User: Here is the target, a putative YkoF thiamin/hydroxymethyl pyrimidine-binding domain from Clostridiaceae: MHPVPKAPLTSCEITYFPIDAKNYLEDIDKVLEIIKSYPVTVEIGILSTTIQGSSKEIFGLLQEIYHTMDEENCNFTISVMLSNICGCDP

And the starting binder, a nanobody: DVQLVESGGGVVQPGGSLRLSCVASGYTDDIRRMGWYRQAPGKEREKVAHINKNGLPDYADSAKGRFTISRDESKNTVYLQMNSLRPEDTAAYYCRAAKFFGDEPYWGQGTLVTVSS

The two are predicted to dock like this:
Amino acid sequence: MHPVPKAPLTSCEITYFPIDAKNYLEDIDKVLEIIKSYPVTVEIGILSTTIQGSSKEIFGLLQEIYHTMDEENCNFTISVMLSNICGCDP
Amino acid sequence: DVQLVESGGGVVQPGGSLRLSCVASGYTDDIRRMGWYRQAPGKEREKVAHINKNGLPDYADSAKGRFTISRDESKNTVYLQMNSLRPEDTAAYYCRAAKFFGDEPYWGQGTLVTVSS
């Protein structure tokens, strides 16, 4: 039996869609830097990025992405799926 | 509530350095991002540098290479080291803090930086 975290893990699937961006890759790279700065597990996929961590970190991360890109006057849409279902105690 | 107190402003010659400090007090546990904006007379307030709770800095183009932001978690303090100062850096410098789950950021009162020969 491995150690069990005190708080349940939250799963998040996120896709960031820059809208009318001058350089779409630059915007996406900035969002990825923010994600990587958080203490969460990250898997970058073809269609979306999957993130696992505490709910506090994930909601804080989502807020930081939104406000940072909004303050840069970027237009965007973010698709988010959140789940409290975790296989960490099968 | 969060209170922000800036210090370290002053008058320096071009090429000089200043170190600004911002101390946060009150309910600081939820601060996700702190940093600095500045406003020169007749200009809009503009971003200078911010640092998130995990130490990731974000610099405006005008600050890159000359300014360094850092954070001391044990003292709820953010520093802005400003080197190679130019007359165009003359402005009021404002500390800004943003929390998780809040509508409005917190602002300090500002500290004046004047760069003149």
């Amino acid at each position: 039996m491995h150690p069990v975290p005190k708080a349940p893990l939250t799963s998040c699937e996120i896709t960031y869609f820059p809208i009318d961006a001058k350089n779409y890759l630059e915007d996406i790279d900035k969002v990825l830097e923010i994600i990587k700065s958080y203490p969460v597990t990250v898997e970058i996929g073809i269609l979306s990025t999957t993130i696992q961590g505490s709910s506090k970190e994930i909601f804080g991360l989502l807020q930081e992405i939104y406000h940072t890109m909004d303050e840069e006057n970027c237009n965007f849409t973010i698709s988010v799926m959140l789940s409290n279902i975790c296989g960490c105690d099968p | 509530d969060v209170q922000l107190v800036e210090s370290g402003g002053g008058v320096v010659q071009p090429g000089g350095s200043l170190r600004l400090s911002c101390v946060a007090s009150g309910y600081t546990d939820d601060i996700r991002r702190m940093g600095w904006y500045r406003q020169a007379p007749g200009k809009e307030r503009e971003k200078v540098a911010h640092i998130n709770k995990n130490g990731l800095p974000d610099y405006a183009d005008s600050a890159k290479g000359r300014f360094t932001i850092s954070r001391d978690e044990s003292k709820n303090t953010v520093y802005l080291q400003m080197n190679s100062l130019r007359p165009e850096d003359t402005a009021a410098y404002y500390c800004r803090a943003a929390k998780f789950f809040g509508d409005e950021p917190y602002w300090g009162q500002g500290t004046l930086v004047t760069v003149s020969s």

Where do they meet?

Model: Mostly on target helices, within K30–P39 and E57–E72. The binder, numbered sequentially, contributes R32 and R33 from CDR1, framework K47, CDR2 residues between 52 and 58, and CDR3 residues between 96 and 101. Every structure and binding outcome here is computed, not measured. Each trial mutates the template, the best binder so far.

User: Binder N52 hydrogen-bonds to target S37 and E64, and binder R96 forms a salt bridge with target E71. Does N52T+R96K strengthen binding?

Model: No, predicted binding gets much weaker, with no reliable pose. Both shorter side chains may miss their partners, but their effects cannot be separated.

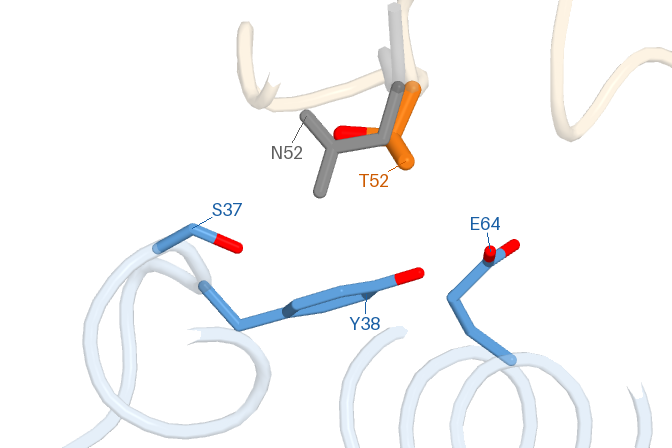
N52T near target S37, Y38 and E64, with old side chains gray, new ones orange and target residues blue. Dashes in these pictures mark polar contacts in a single prediction; the description keeps to bonds found in a majority of the models.

User: Binder R32 rests against target H67, and binder N54 hydrogen-bonds to the target's S37 backbone. How would R32T+N54S fare?

Model: Likely worse than the template. The placement becomes uncertain, perhaps because the smaller side chains cannot span those gaps.

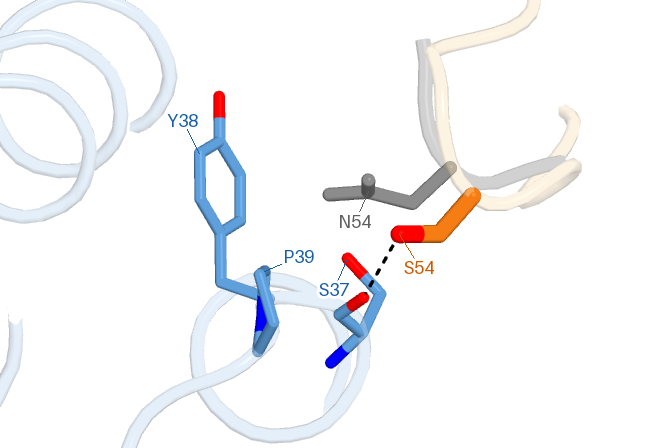
N54S near target S37, Y38 and P39.

User: In CDR3, F101 lies against target F59, its backbone bonding to target Q63, which binder G102 grazes. Does F101W+G102A bind more tightly?

Model: Yes, it is predicted to, and becomes the template. W101 keeps those contacts, and both it and binder F100 now pack against target Q63. A102 only brushes target H67. The broader ring plausibly helps, though alanine could also stiffen the loop.

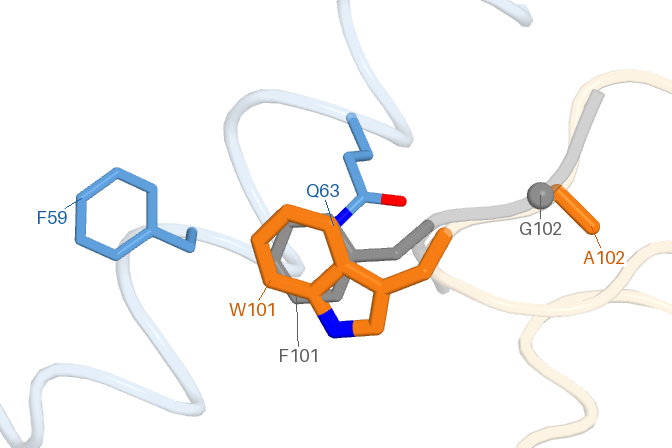
F101W+G102A near target F59 and Q63.

User: Binder R33 hydrogen-bonds to target T68, while binder L56 covers target E33, I34 and S37. Does R33G+L56E strengthen or weaken the complex?

Model: It weakens the modelled complex greatly, leaving no dependable pose. Glycine cannot make that side-chain bond, and glutamate may be repelled by target E33.

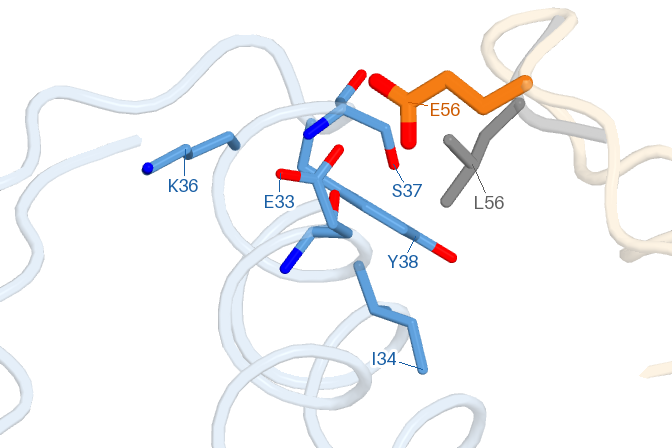
L56E laid onto the template's pose, near target E33, I34 and S37.

User: Is binding lost with R33Y+R96W, replacing the arginines that reach target T68 and E71?

Model: Yes, predicted binding declines sharply. Y33 leans on target E64, W96 finds no lasting partner, and binder W101 leaves target F59. Removing two positive charges probably suits this acidic helix poorly.

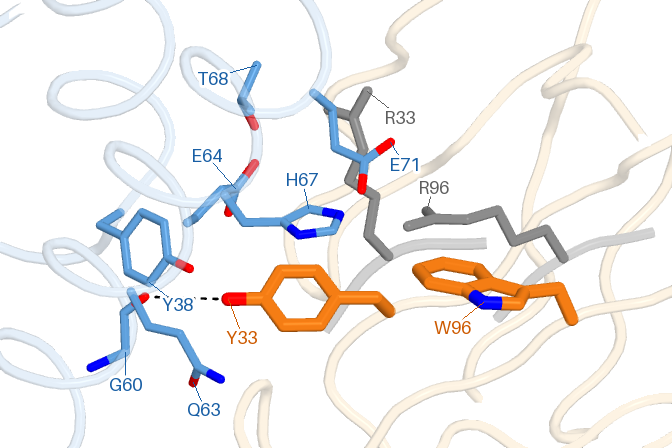
R33Y+R96W near target E64, T68 and E71.

User: Binder K53 touches target Y38 and pairs with target E57, while L56 covers target I34. Briefly, what should K53Y+L56S do?

Model: It is expected to diminish binding greatly. Y53 meets target Y38 and P39 without the salt bridge, S56 loses steady contact, and the binder shifts, breaking its N52 bond to target S37. Both charge pairing and hydrophobic cover may be missed.

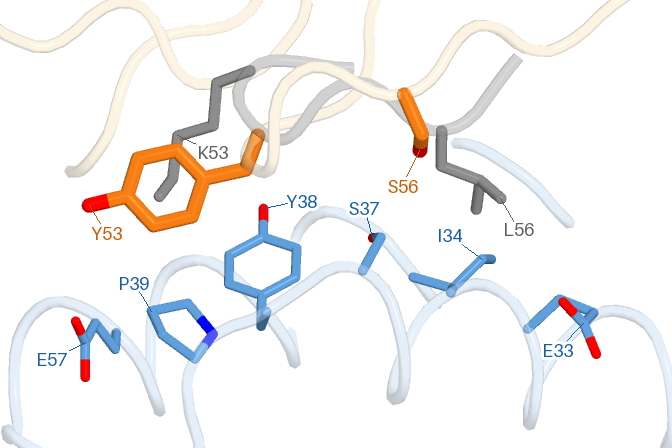
K53Y+L56S near target I34, Y38, P39 and E57.

User: Does R32Y+N54L strengthen binding, given that the old residues contact target H67 and S37?

Model: No, computed binding gets far weaker. Y32 settles against target E64, L54 lies on target S37, Y38 and P39, and binder K53 leaves that Y38. Leucine cannot replace asparagine's hydrogen bond, which may be the cost.

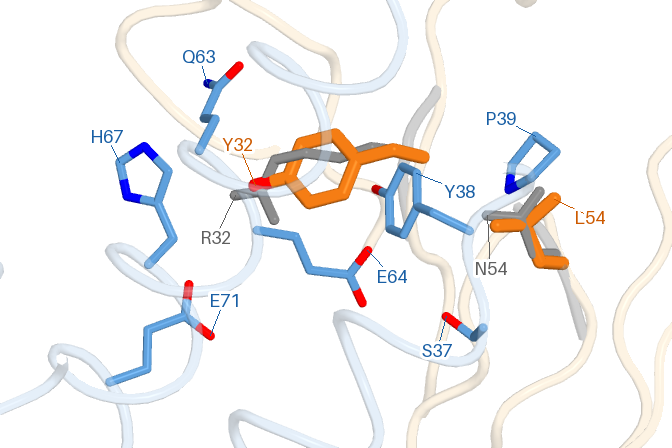
R32Y+N54L near target S37, P39, E64 and H67.

User: Binder K53 and D58 form salt bridges with target E57 and K30, though D58 also sits near target E72, a like charge. How would K53R+D58G fare?

Model: Likely worse than the template. Neither new residue holds a contact, and binder K47 loses its bridge to target E72. The lost charge pairs seem to outweigh any relief from repulsion.

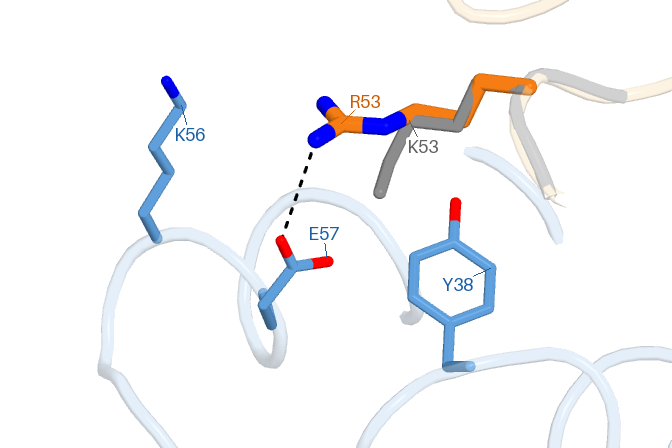
K53R near target Y38, K56 and E57.

User: Binder N52 and N54 both hydrogen-bond to target S37. Does N52Q+N54F bind more tightly?

Model: No, predicted binding is much weaker, and no convincing pose emerges. Larger side chains may crowd this polar spot.

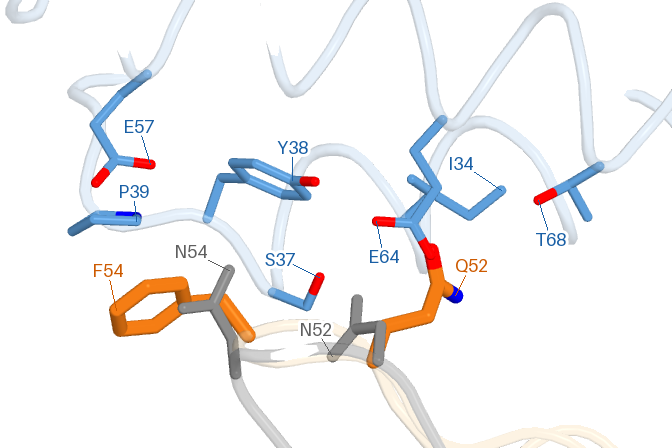
N52Q+N54F laid onto the template's pose, near target S37, Y38 and E64.

User: Binder F100 sits against target G60 and Q63, and binder A102 skims target H67. Does F100Y+A102E strengthen or weaken the complex?

Model: It strengthens the modelled complex and becomes the template. Y100 keeps the packing and adds a hydrogen bond to target Y38, while E102 has no stable partner. The hydroxyl is the likelier cause, though it is not tested alone.

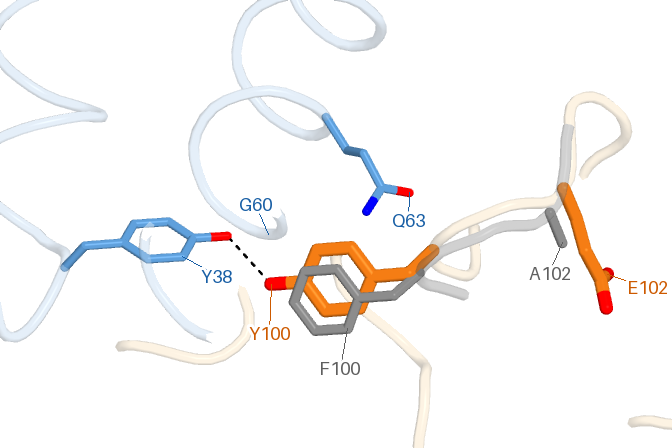
F100Y+A102E near target Y38, G60 and Q63.

User: Binder R32 now touches target H67 and pairs with target E71. Is binding lost with R32Y alone?

Model: No, predicted binding improves, and the mutation joins the template. Y32 packs against target E64, and binder R33 and R96 both pair with target E71, perhaps making a third arginine unnecessary. This points to N54L as the problem in the earlier pair, although the template has since changed.

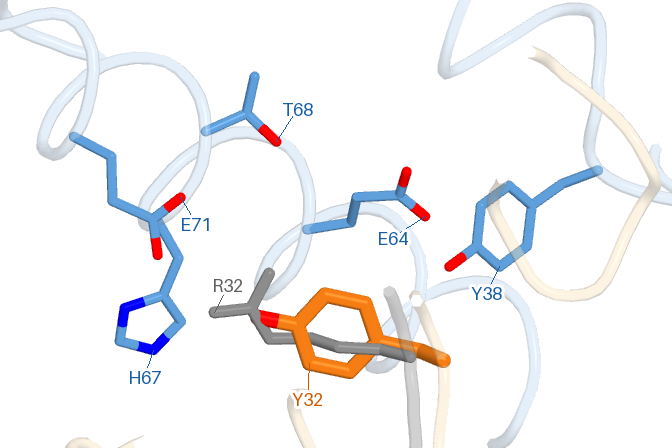
R32Y near target E64, H67 and E71.

User: Binder Y100 bonds to target Y38 and covers target G60 and Q63. In short, what should Y100V do?

Model: It is expected to diminish binding severely. Valine reaches only target G60, and binder W101 no longer packs against target Q63. Despite new contacts elsewhere, the ring seems needed to fill the space over glycine and support its neighbour.

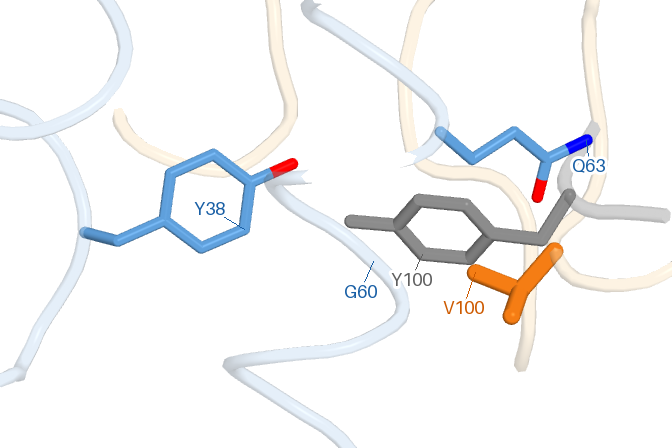
Y100V near target Y38, G60 and Q63.

User: Binder L56 lies across target E33, I34 and S37. Does L56Q strengthen binding?

Model: No, predicted binding gets weaker. Glutamine keeps target E33 and S37 but loses I34, suggesting that this hydrophobic residue needs a nonpolar partner.

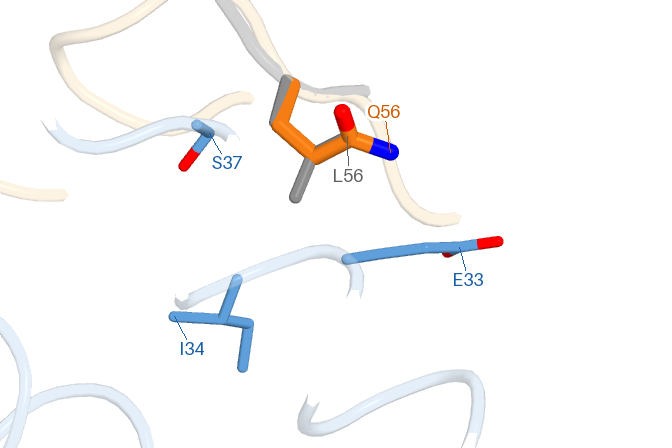
L56Q near target E33, I34 and S37.

User: How would N52A fare, replacing the amide that links target S37 and E64?

Model: Likely far worse than the template, with no trustworthy pose. Alanine can make neither hydrogen bond, so the link between the two target segments appears central.

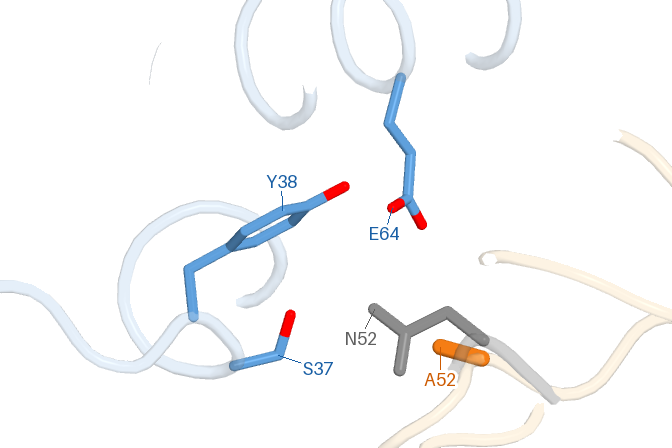
N52A near target S37, Y38 and E64.

User: D103, in CDR3, only just reaches target H67. Does D103H bind more tightly?

Model: No, predicted binding is essentially unchanged, so the template keeps D103. Histidine makes the same glancing contact, probably too peripheral for charge to matter.

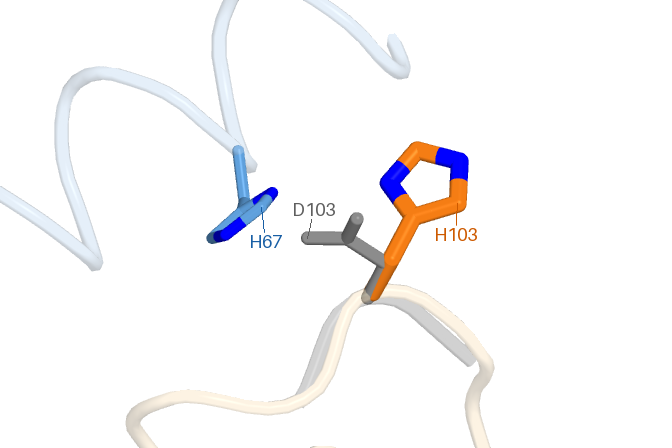
D103H near target H67.

User: Binder N52 bonds to target S37 and E64, and binder R96 to target E71. Does N52A+R96K strengthen or weaken the complex?

Model: It weakens the modelled complex greatly, and the pose is unresolved. N52A does that alone, so this says little about lysine at binder position 96.

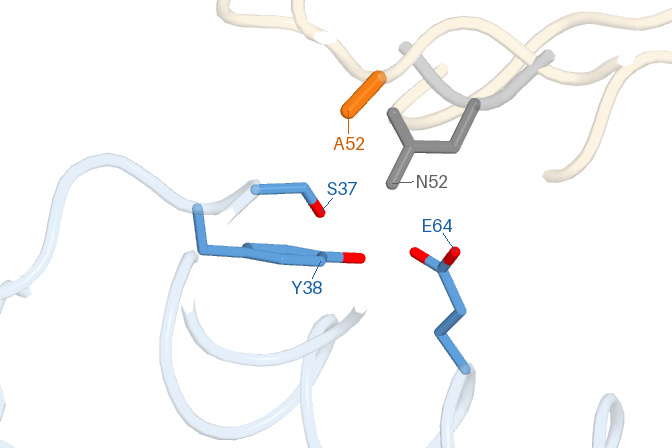
N52A near target S37, Y38 and E64.

User: Binder W101 packs against target F59 and Q63. Is binding lost with W101Y?

Model: Yes, predicted binding declines. The backbone bond to target Q63 survives, but the side-chain packing goes, and binder Y100 also slips off Q63. A new bond from binder Y32 to target H67 apparently cannot compensate. Tryptophan's wider surface probably fits better.

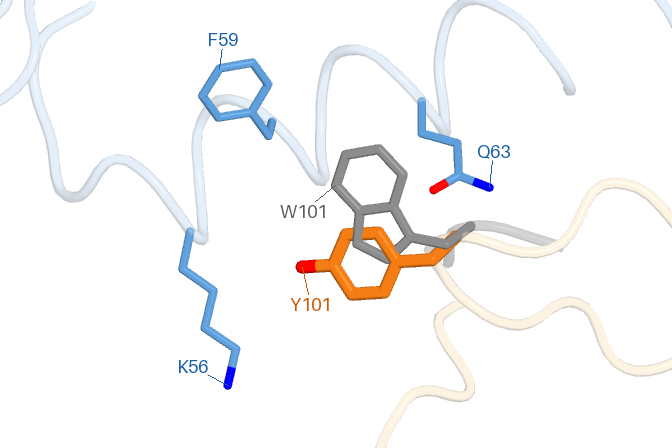
W101Y near target K56, F59 and Q63.

User: What is the expected effect of L56F, where leucine covers target E33, I34 and S37?

Model: It is expected to diminish binding. Phenylalanine touches the same residues, so the contacts do not explain the drop. A flat, bulkier ring may fit less snugly.

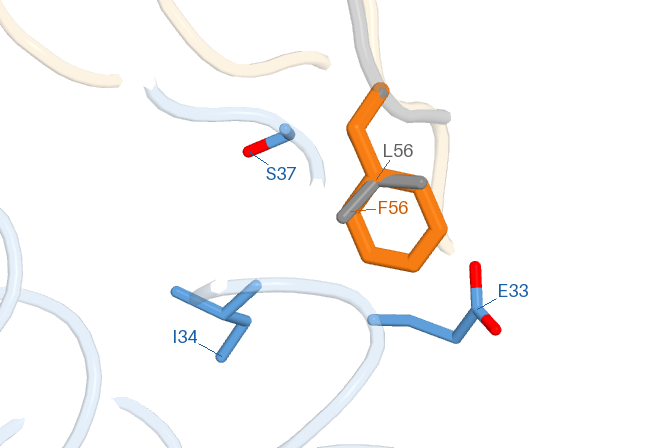
L56F near target E33, I34 and S37.

User: Which design is best overall?

Model: The one carrying R32Y+F100Y+F101W+G102E, predicted to bind far better than the start, with a confidently modelled interface.

Its sequence is: DVQLVESGGGVVQPGGSLRLSCVASGYTDDIYRMGWYRQAPGKEREKVAHINKNGLPDYADSAKGRFTISRDESKNTVYLQMNSLRPEDTAAYYCRAAKYWEDEPYWGQGTLVTVSS

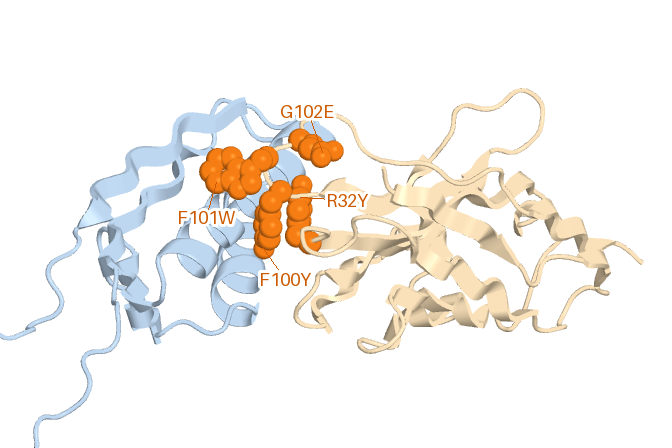
The final complex, with the target pale blue, the binder pale orange and side chains that differ from the start as orange spheres.

User: What does this target want from a binder?

Model: The predictions favor aromatic side chains along the target's F59–E64 stretch: binder Y32 against E64, Y100 over G60 and Q63 with its hydroxyl reaching target Y38, and W101 against F59 and Q63. In CDR2, they favor asparagine at 52, linking target S37 and E64, and leucine at 56, covering target I34.

They also favor keeping binder N54 at the target's S37 backbone and the surrounding charge pairs: binder R33 and R96 with target E71, binder K53 with target E57, and binder D58 with target K30. That evidence is less direct, since these positions change only in pairs. Binder 102 and 103 make little contact and look more forgiving.

The predictions argue against removing the amide at binder 52, shrinking the rings at 100 or 101, or putting a polar or aromatic side chain at 56.